# Designing a minibinder against Streptomyces chorismate mutase

The target is a Streptomyces chorismate mutase: MSPAPGPAAVRAVRGGITVAEDSPRQIADATRTLVGELLVRNGLERDAVISLIFTCSPDLTSDTPALALREDGWEVPALCAADTAWSGAPARTVRVLAHVTSCGPLAPVYLGDCAPTRPVQSPA

The starting design is a minibinder of 68 residues: GTEKYTVYVLINDEEKKAEVEIPKADDYEEVVADALAQIIERYGFENLLGIKVYKDGKEIFKIISIIN

A model of the two together, with the target as the first chain:
């Protein structure tokens, strides 16, 4: 008899994962792991996800994360941002910004040495 | 305090203009995350084809939906 923490609302959560090498398989596996952990650690079901926005560090060029999810039968709407000029991003990293329906709170998920250590600055 | 941002949303081939107020933040991604959350709550995510975010008349963020 634990009531829901608060009303469900659209909330955002960030994450990232270090990819072992620039290959379609490694990007796909890393993306699945990141999204899976993002959901599990935050107690979210797949149907709570409204959208996923991925970015890749410039050294990851062999595939896009969103296509890997679609190939695995994932039905969540996914977007890929084309902004690869984001400075300060760690190498070989897939980042995600997810919008979900949630009662909160949400915690970011970073797998590998890819968590931001400074506030992200606006592009010039 | 909060700051005002102008958001243009492309839904069903129609561009809509919205104002959002977002708490001041040092992290640009948190500003974008909050702005998008407010837009999604207002318009939903179905047929959302693009979003542009402006601060003081200057574009600070743009996403174009990836088409299947």
């Amino acid at each position: 008899m634990s009531p829901a923490p608060g009303p469900a609302a659209v909330r955002a959560v960030r994450g990232g994962i270090t990819v072992a090498e620039d290959s379609p398989r490694q990007i796909a596996d890393a993306t699945r792991t990141l999204v899976g952990e993002l959901l599990v650690r935050n107690g979210l079901e797949r149907d709570a996800v409204i959208s996923l926005i991925f970015t890749c560090s410039p050294d990851l060029t062999s595939d896009t994360p969103a296509l890997a999810l679609r190939e695995d039968g994932w039905e969540v709407p996914a977007l890929c941002a084309a902004d690869t000029a984001w400075s300060g991003a760690p190498a070989r990293t897939v980042r995600v910004l997810a919008h979900v329906t949630s009662c909160g709170p949400l915690a970011p998920v970073y797998l590998g040495d890819c968590a931001p250590t400074r506030p992200v600055q606006s592009p010039a | 305090g909060t700051e005002k941002y102008t958001v243009y949303v492309l839904i069903n081939d129609e561009e809509k203009k919205a104002e959002v107020e977002i708490p001041k933040a040092d992290d640009y991604e948190e500003v974008v995350a909050d702005a998008l959350a407010q837009i999604i709550e207002r318009y939903g995510f179905e047929n959302l084809l693009g979003i542009k975010v402006y601060k003081d008349g200057k574009e600070i963020f743009k996403i174009i939906s990836i088409i299947n």

The site centers on the target's strands, where hydrophobic Val10, Ile50, Ile53, Leu79 and Leu97 lie alongside His99 and the positively charged Arg14 and Arg95. The binder lays its first helix across this surface, facing the arginines with acidic side chains, while its residues 26 to 29 meet the target's tail from Pro119 to Pro123. None of these binders has been made or tested, and all structures and binding effects are computed. Each trial modifies the incumbent, meaning the best design so far.

Trial 1. Following V9A+Y28I, predicted binding to the target is reduced. In the starting design, binder Tyr28 lies against the target's tail from Val120 to Pro123 and shares a backbone hydrogen bond with Val120. Binder Val9, in the first strand, has no lasting contact with the target. The variant cannot be placed reliably, so its contacts are unknown. Isoleucine may cover the tail less well than a broad ring, or alanine may loosen the binder's own fold. The starting design remains the incumbent.

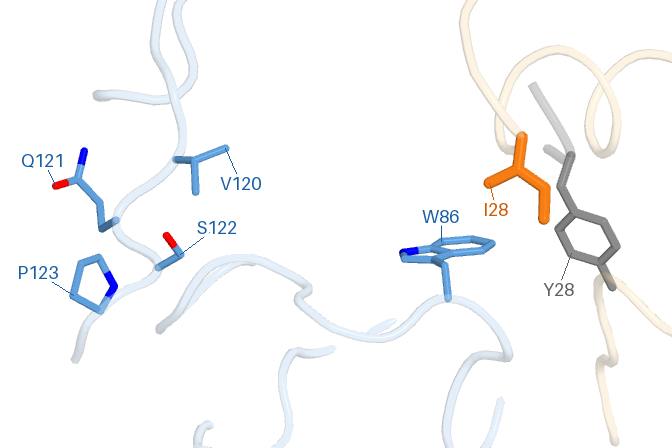
Y28I is shown with target Trp86 and Val120 to Pro123, with the old side chain in gray, the new one in orange and target residues in blue. Throughout, dashed lines are the polar contacts of just the one model drawn; only those that persist from model to model count as bonds in the text.

Trial 2. Taken as a pair, D27W+E30Q appears to disfavor binding in the model. Binder Asp27, in the loop before the first helix, and Glu30, within that helix, both form salt bridges with target Arg14. Neither replacement is charged, and no dependable bound arrangement emerges. Lost charge pairing is a plausible cause, although the bulk of tryptophan could also matter. Neither change is kept.

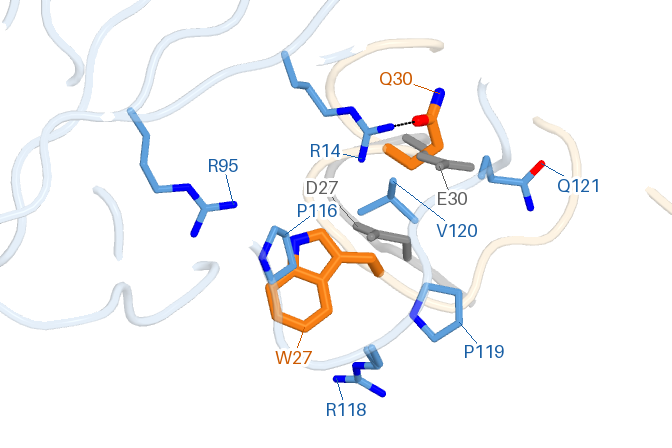
D27W+E30Q is shown with target Arg14, Arg95 and tail residues including Pro119 and Val120.

Trial 3. Under V32I, predicted affinity for the target goes up. Binder Val32, in the first helix, makes no consistent contact with the target, whereas isoleucine just reaches target Leu97. One extra carbon may help fill space beside this hydrophobic residue, and isoleucine also suits a helix somewhat better than valine. So light a contact is probably only part of the explanation. The variant becomes the incumbent.

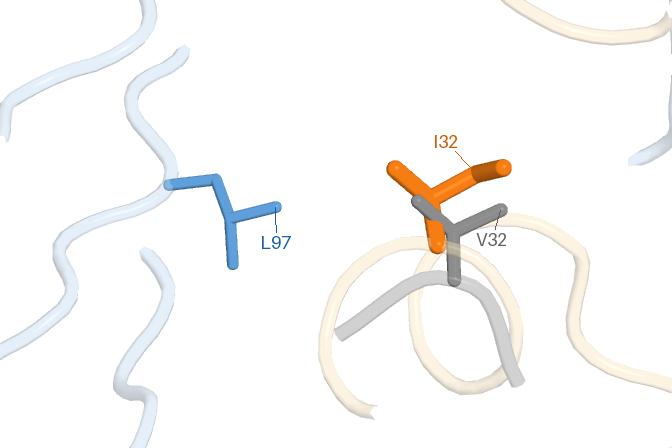
V32I is shown with target Leu97.

Trial 4. In the predictions, E29F+F45A appears to boost binding. Binder Glu29, in the first helix, forms salt bridges with target Arg14 and Arg95. Phenylalanine gives these up and rests against target Arg14, Ile53, Thr55, Val96 and Leu97. In a binder loop, Phe45 covers target Ile50, Ser51, Pro77 and Leu79, while alanine only grazes Ile50 and Pro77. The binder also shifts: its Ile32 settles on target Leu97, its Leu48 meets target Pro77, and its Glu41 hydrogen-bonds to the backbone of target Val10, while its Asp26 and Asp27 lose contacts with the tail. Burying a ring against the strands may outweigh the lost salt bridges, but neither change is tested alone. Both are carried forward.

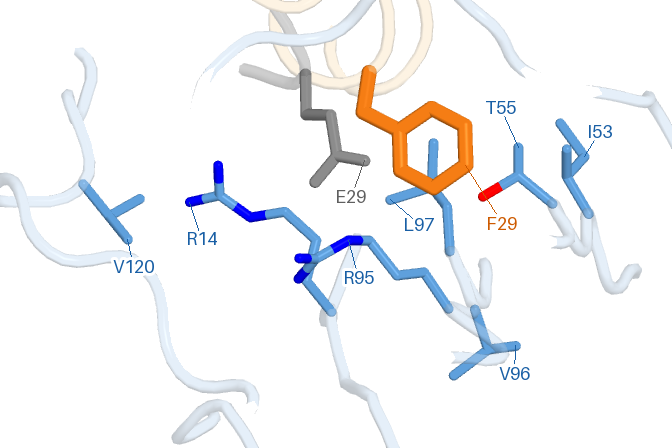
E29F is shown with target Arg14, Ile53, Thr55, Arg95, Val96, Leu97 and Val120.

Trial 5. The K62Y variant, set against the incumbent, is predicted to bind about equally well. Binder Lys62, in the fourth strand, has no stable partner on the target, and tyrosine only brushes target Ala81. The ring presumably buries too little surface to matter. The incumbent keeps its lysine.

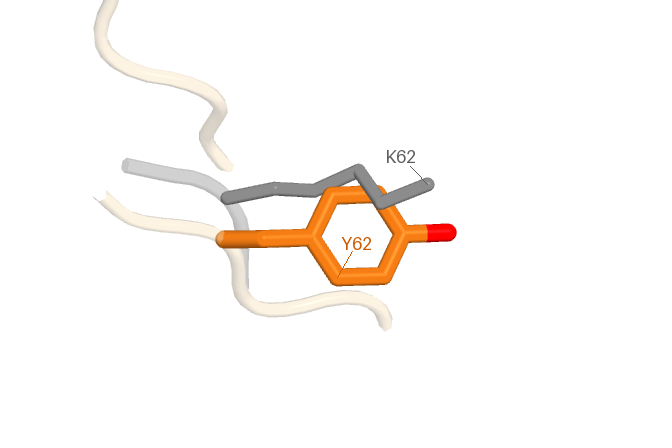
K62Y is shown with no target residue near enough to be drawn.

Trial 6. Following I32M, modelled binding is sharply reduced. Binder Ile32 sits against target Leu97, but with methionine the model finds no convincing placement for the binder. Both side chains are hydrophobic, so shape is the likelier issue: longer, more flexible methionine may fit poorly where branched valine and isoleucine are accommodated. Ile32 stays.

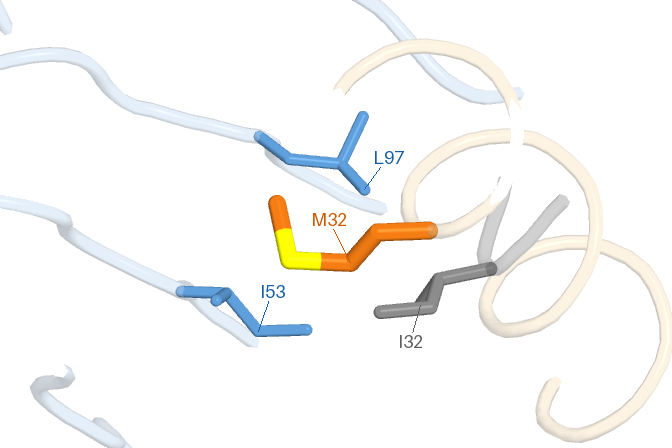
I32M is shown with target Ile53 and Leu97, with the variant laid onto the earlier design's pose.

Trial 7. Taken together, I51V+K62Y appears to strongly disfavor binding in the model. Binder Ile51, in the third strand, contacts target Ile53 and Leu79, and the shorter valine retains only a faint touch on Ile53. Binder Tyr62 skims target Ala81, Ala82 and Asp83. Elsewhere, binder Phe29 loses target Ile53, and binder Glu41 loses its hydrogen bond to target Val10. Since K62Y alone is about neutral, thinner hydrophobic packing from I51V is the likelier cause, though the changes could interact. Both are dropped.

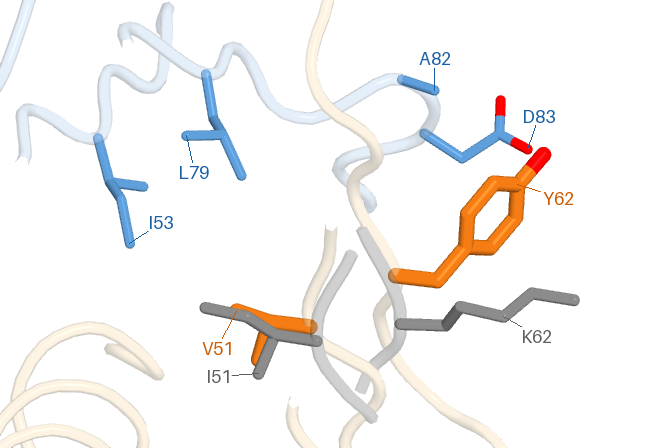
I51V+K62Y is shown with target Ile53, Leu79, Ala82 and Asp83.

Trial 8. Under A37N, computed affinity goes down steeply. Binder Ala37, in the first helix, lies in light contact with target Val10 and His99. The variant yields no trustworthy complex to inspect. Asparagine may crowd a spot where the helix passes close to the target, or bury an amide without hydrogen-bond partners, and it also favors helices less than alanine does. A light contact need not mean there is room to grow. The incumbent stands.

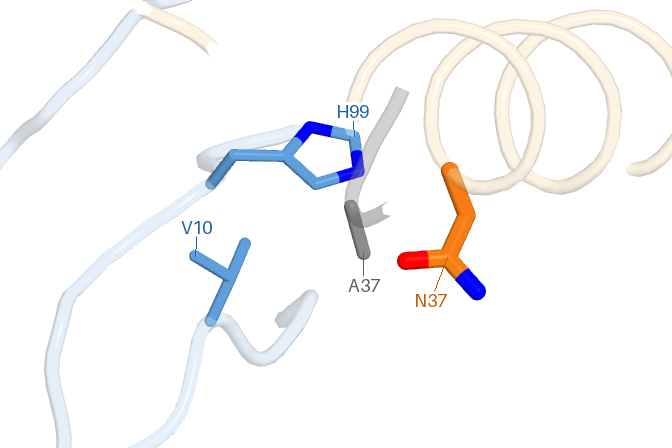
A37N is shown with target Val10 and His99.

Trial 9. According to the predictions, D34S appears to compromise binding severely. Neither aspartate nor serine at this position in the binder's first helix keeps up any contact with the target, so the contacts do not explain the result. An effect on helix stability or overall charge is possible. Asp34 is retained.

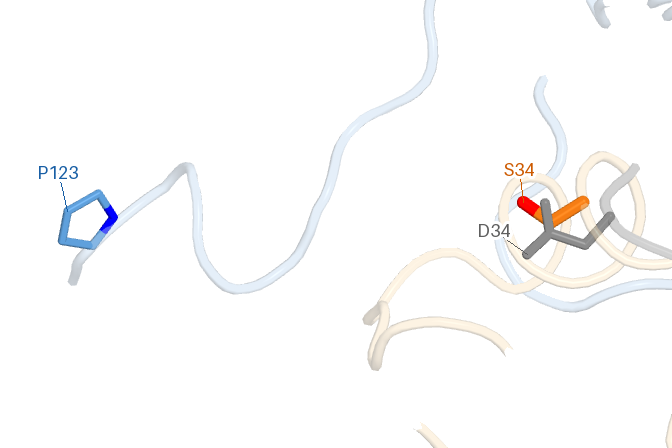
D34S is shown with target Pro123.

Trial 10. The A33M+L36S variant, set against the incumbent, is predicted to be a much weaker binder. In the first helix, binder Ala33 nestles against target Leu97, and its backbone hydrogen-bonds to target His99. Methionine keeps the Leu97 contact and reaches target Arg14, but loses that bond. Binder Leu36 leans on target His99, whereas serine only grazes target Ile53, Leu97 and His99. Binder Phe29, Ile40 and Leu48 also part from target Ile53, Ile50 and Pro77, respectively. Adding bulk on one turn and removing it from the next may unseat the helix, though neither change can be singled out. The pair is discarded.

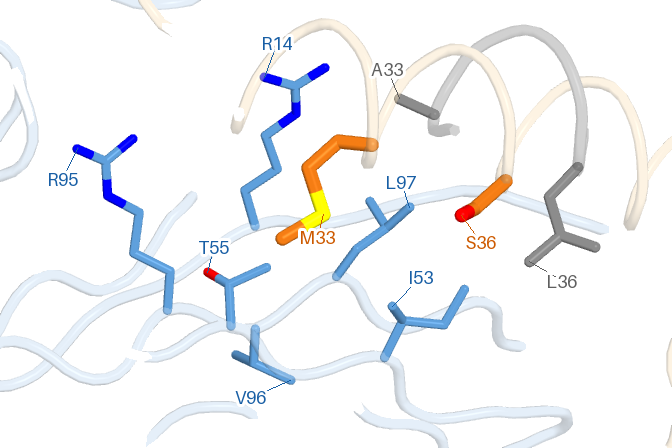
A33M+L36S is shown with target residues including Arg14, Ile53 and Leu97, with the old binder laid onto the new pose.

Trial 11. Following E30Q+L48V, predicted binding is greatly reduced. Binder Glu30 pairs with target Arg14, and binder Leu48, in a loop, rests on target Pro77 and Leu79. How the variant would sit is uncertain. Glutamine keeps roughly the shape of glutamate without its charge, and valine has less reach than leucine, so two separate parts of the interface may suffer at once. The incumbent is unchanged.

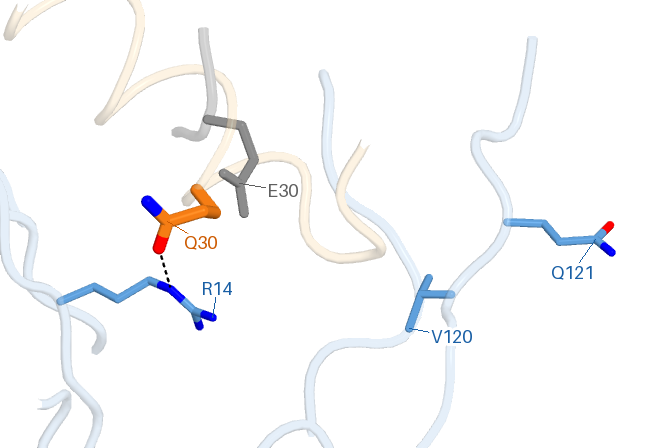
E30Q is shown with target Arg14, Val120 and Gln121.

Trial 12. Taken jointly, E30S+A45W is predicted to disfavor binding heavily. Serine cannot reproduce the salt bridge from binder Glu30 to target Arg14. Tryptophan puts a large ring where binder Ala45 lightly meets target Ile50 and Pro77. The model settles on no reliable complex. Phenylalanine fits at binder position 45 in the starting design, so bulk is not necessarily at fault, although the binder has since shifted. Every variant lacking Glu30 fares worse, but each carries a second change. Neither change is adopted.

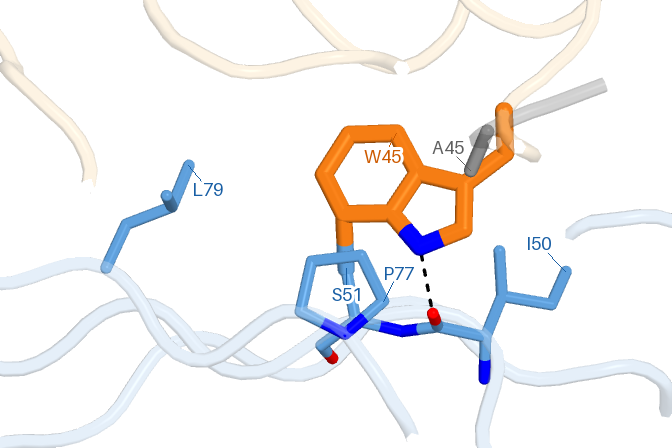
A45W is shown with target Ile50, Ser51, Pro77 and Leu79.

Trial 13. Under F29Y+A37N, expected affinity goes down markedly. Tyrosine adds a hydroxyl to binder Phe29, whose target neighbors include hydrophobic Ile53, Val96 and Leu97, and asparagine again replaces the alanine beside target Val10 and His99. The new contacts cannot be assigned with confidence. Burying a hydroxyl can be costly, but A37N alone already gives a large loss, so this trial says little about tyrosine. The incumbent holds.

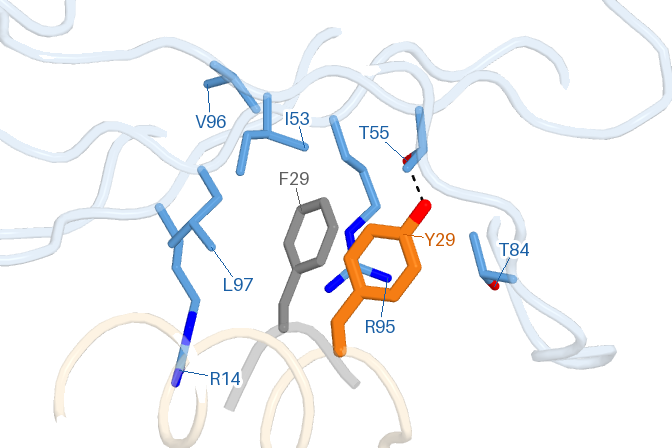
F29Y is shown with target Arg14, Ile53, Thr55, Thr84 and Arg95 to Leu97.

Trial 14. As modelled, I63A+I66P appears to boost binding. Binder Ile63, in the fourth strand, contacts target Leu79, Cys80 and Ala81, and alanine still meets Leu79 and Ala81. In the following loop, binder Ile66 contacts only target Thr64, whereas proline also reaches Ala66 and Leu67 in a target helix. The binder shifts again. Its Asp26 and Asp27 return to target Pro119, and Asp27 regains a hydrogen bond to the backbone of target Val120, while binder Phe29 leaves target Ile53, Thr55 and Val96. A smaller side chain may let the strand approach more closely, and proline may stiffen the loop, but the credit belongs to the pair. Both enter the incumbent.

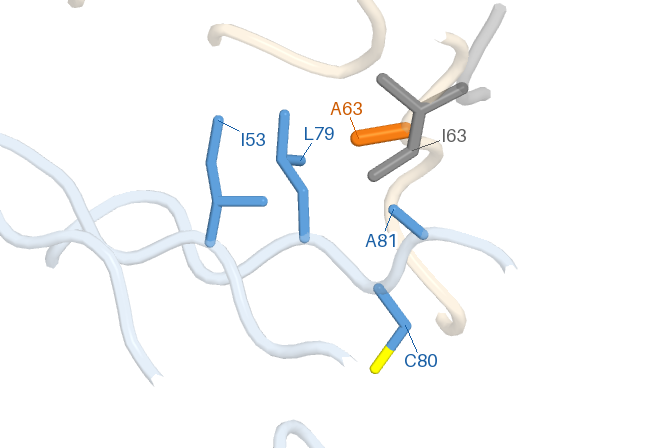
I63A is shown with target Ile53, Leu79, Cys80 and Ala81.

Trial 15. The A33G+I64T variant, compared with the incumbent, is a weaker binder in the predictions. Glycine at binder position 33 keeps the backbone hydrogen bond to target His99 but lacks the methyl group that meets target Leu97. Binder position 64, in the fourth strand, keeps its backbone bond to target Cys80 with either side chain. Binder Phe29 gains target Thr55 and Leu97, and binder Ile51 gains target Ile53, while binder Asp26 and Asp27 lose contacts with target Pro119 and Val120, respectively. Glycine may cost both packing and helix stability, though threonine could contribute too. Both changes are set aside.

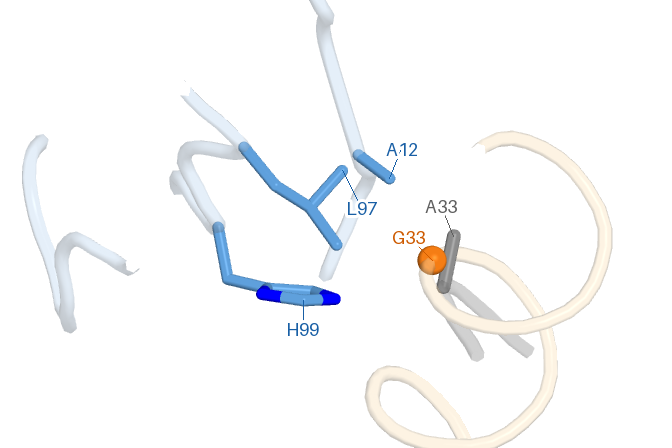
A33G is shown with target Ala12, Leu97 and His99.

Trial 16. Following L49R+S65N, predicted binding is essentially unaltered. Binder position 49, in the third strand, only brushes target Leu79 as either leucine or arginine. In the binder's last loop, Ser65 grazes target Ala78 and Leu79, and asparagine sits more firmly on Leu79. Binder Ala37 also gains a backbone hydrogen bond to target His99. These additions bring no clear benefit, perhaps because polar side chains gain little beside a leucine. The incumbent is kept.

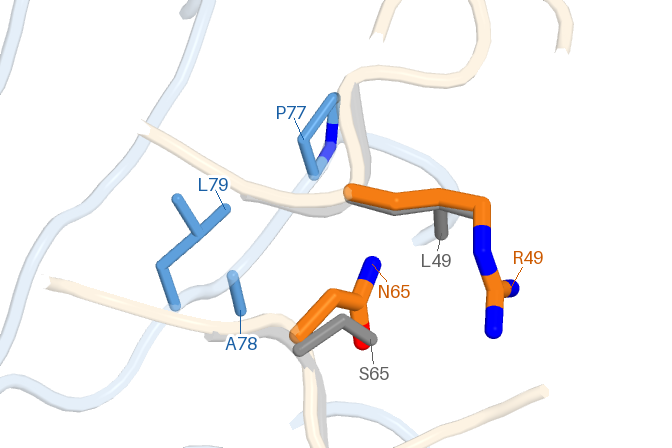
L49R+S65N is shown with target Pro77, Ala78 and Leu79.

The best design overall comes from trial 14, carries E29F+V32I+F45A+I63A+I66P, and is predicted to bind far better than the start, with a confidently modelled interface. Its sequence is: GTEKYTVYVLINDEEKKAEVEIPKADDYFEVIADALAQIIERYGAENLLGIKVYKDGKEIFKAISPIN

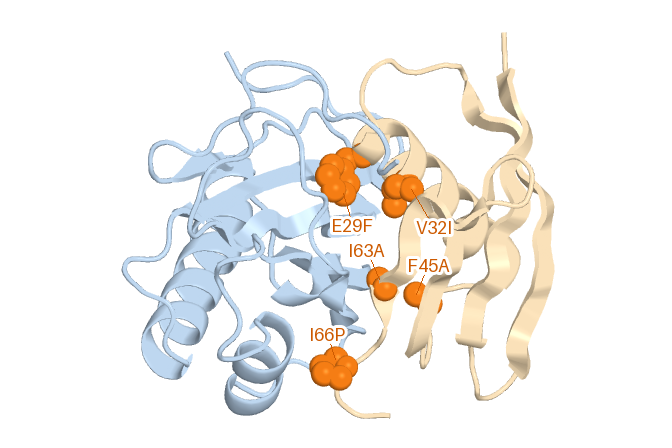
The whole final complex is shown with the target in pale blue, the binder in pale orange and the side chains that differ from the start as orange spheres.

Against this target, the predictions favor a binder helix with a closely fitted hydrophobic face. Binder Ala33, Leu36 and Ile40 together cover target Val10, Ile50, Ile53, Leu97 and His99. Of the residues tried, alanine does best at binder positions 33 and 37, and isoleucine at 32. Near the start of the helix, the favored arrangement mixes acids and aromatic rings: binder Asp27 and Glu30 pair with target Arg14, binder Tyr28 lies along the tail, and binder Phe29, introduced together with Ala45, meets target Arg14, Arg95 and Val120.

Beyond the helix, the predictions favor nonpolar side chains around target Pro77 to Ala81, supplied by binder Leu48, Phe61 and the small Ala63. Binder Ile64 adds a backbone hydrogen bond to target Cys80, and binder Pro66 and Ile67 extend the interface onto the target helix around Leu67. The clearest changes to avoid are I32M, A37N and D34S, each of which sharply lowers predicted binding on its own. With less certainty, because the evidence comes from paired changes, the predictions also argue against removing the acids that face target Arg14, replacing binder Tyr28 or Ala33, and shortening binder Leu36, Leu48 or Ile51.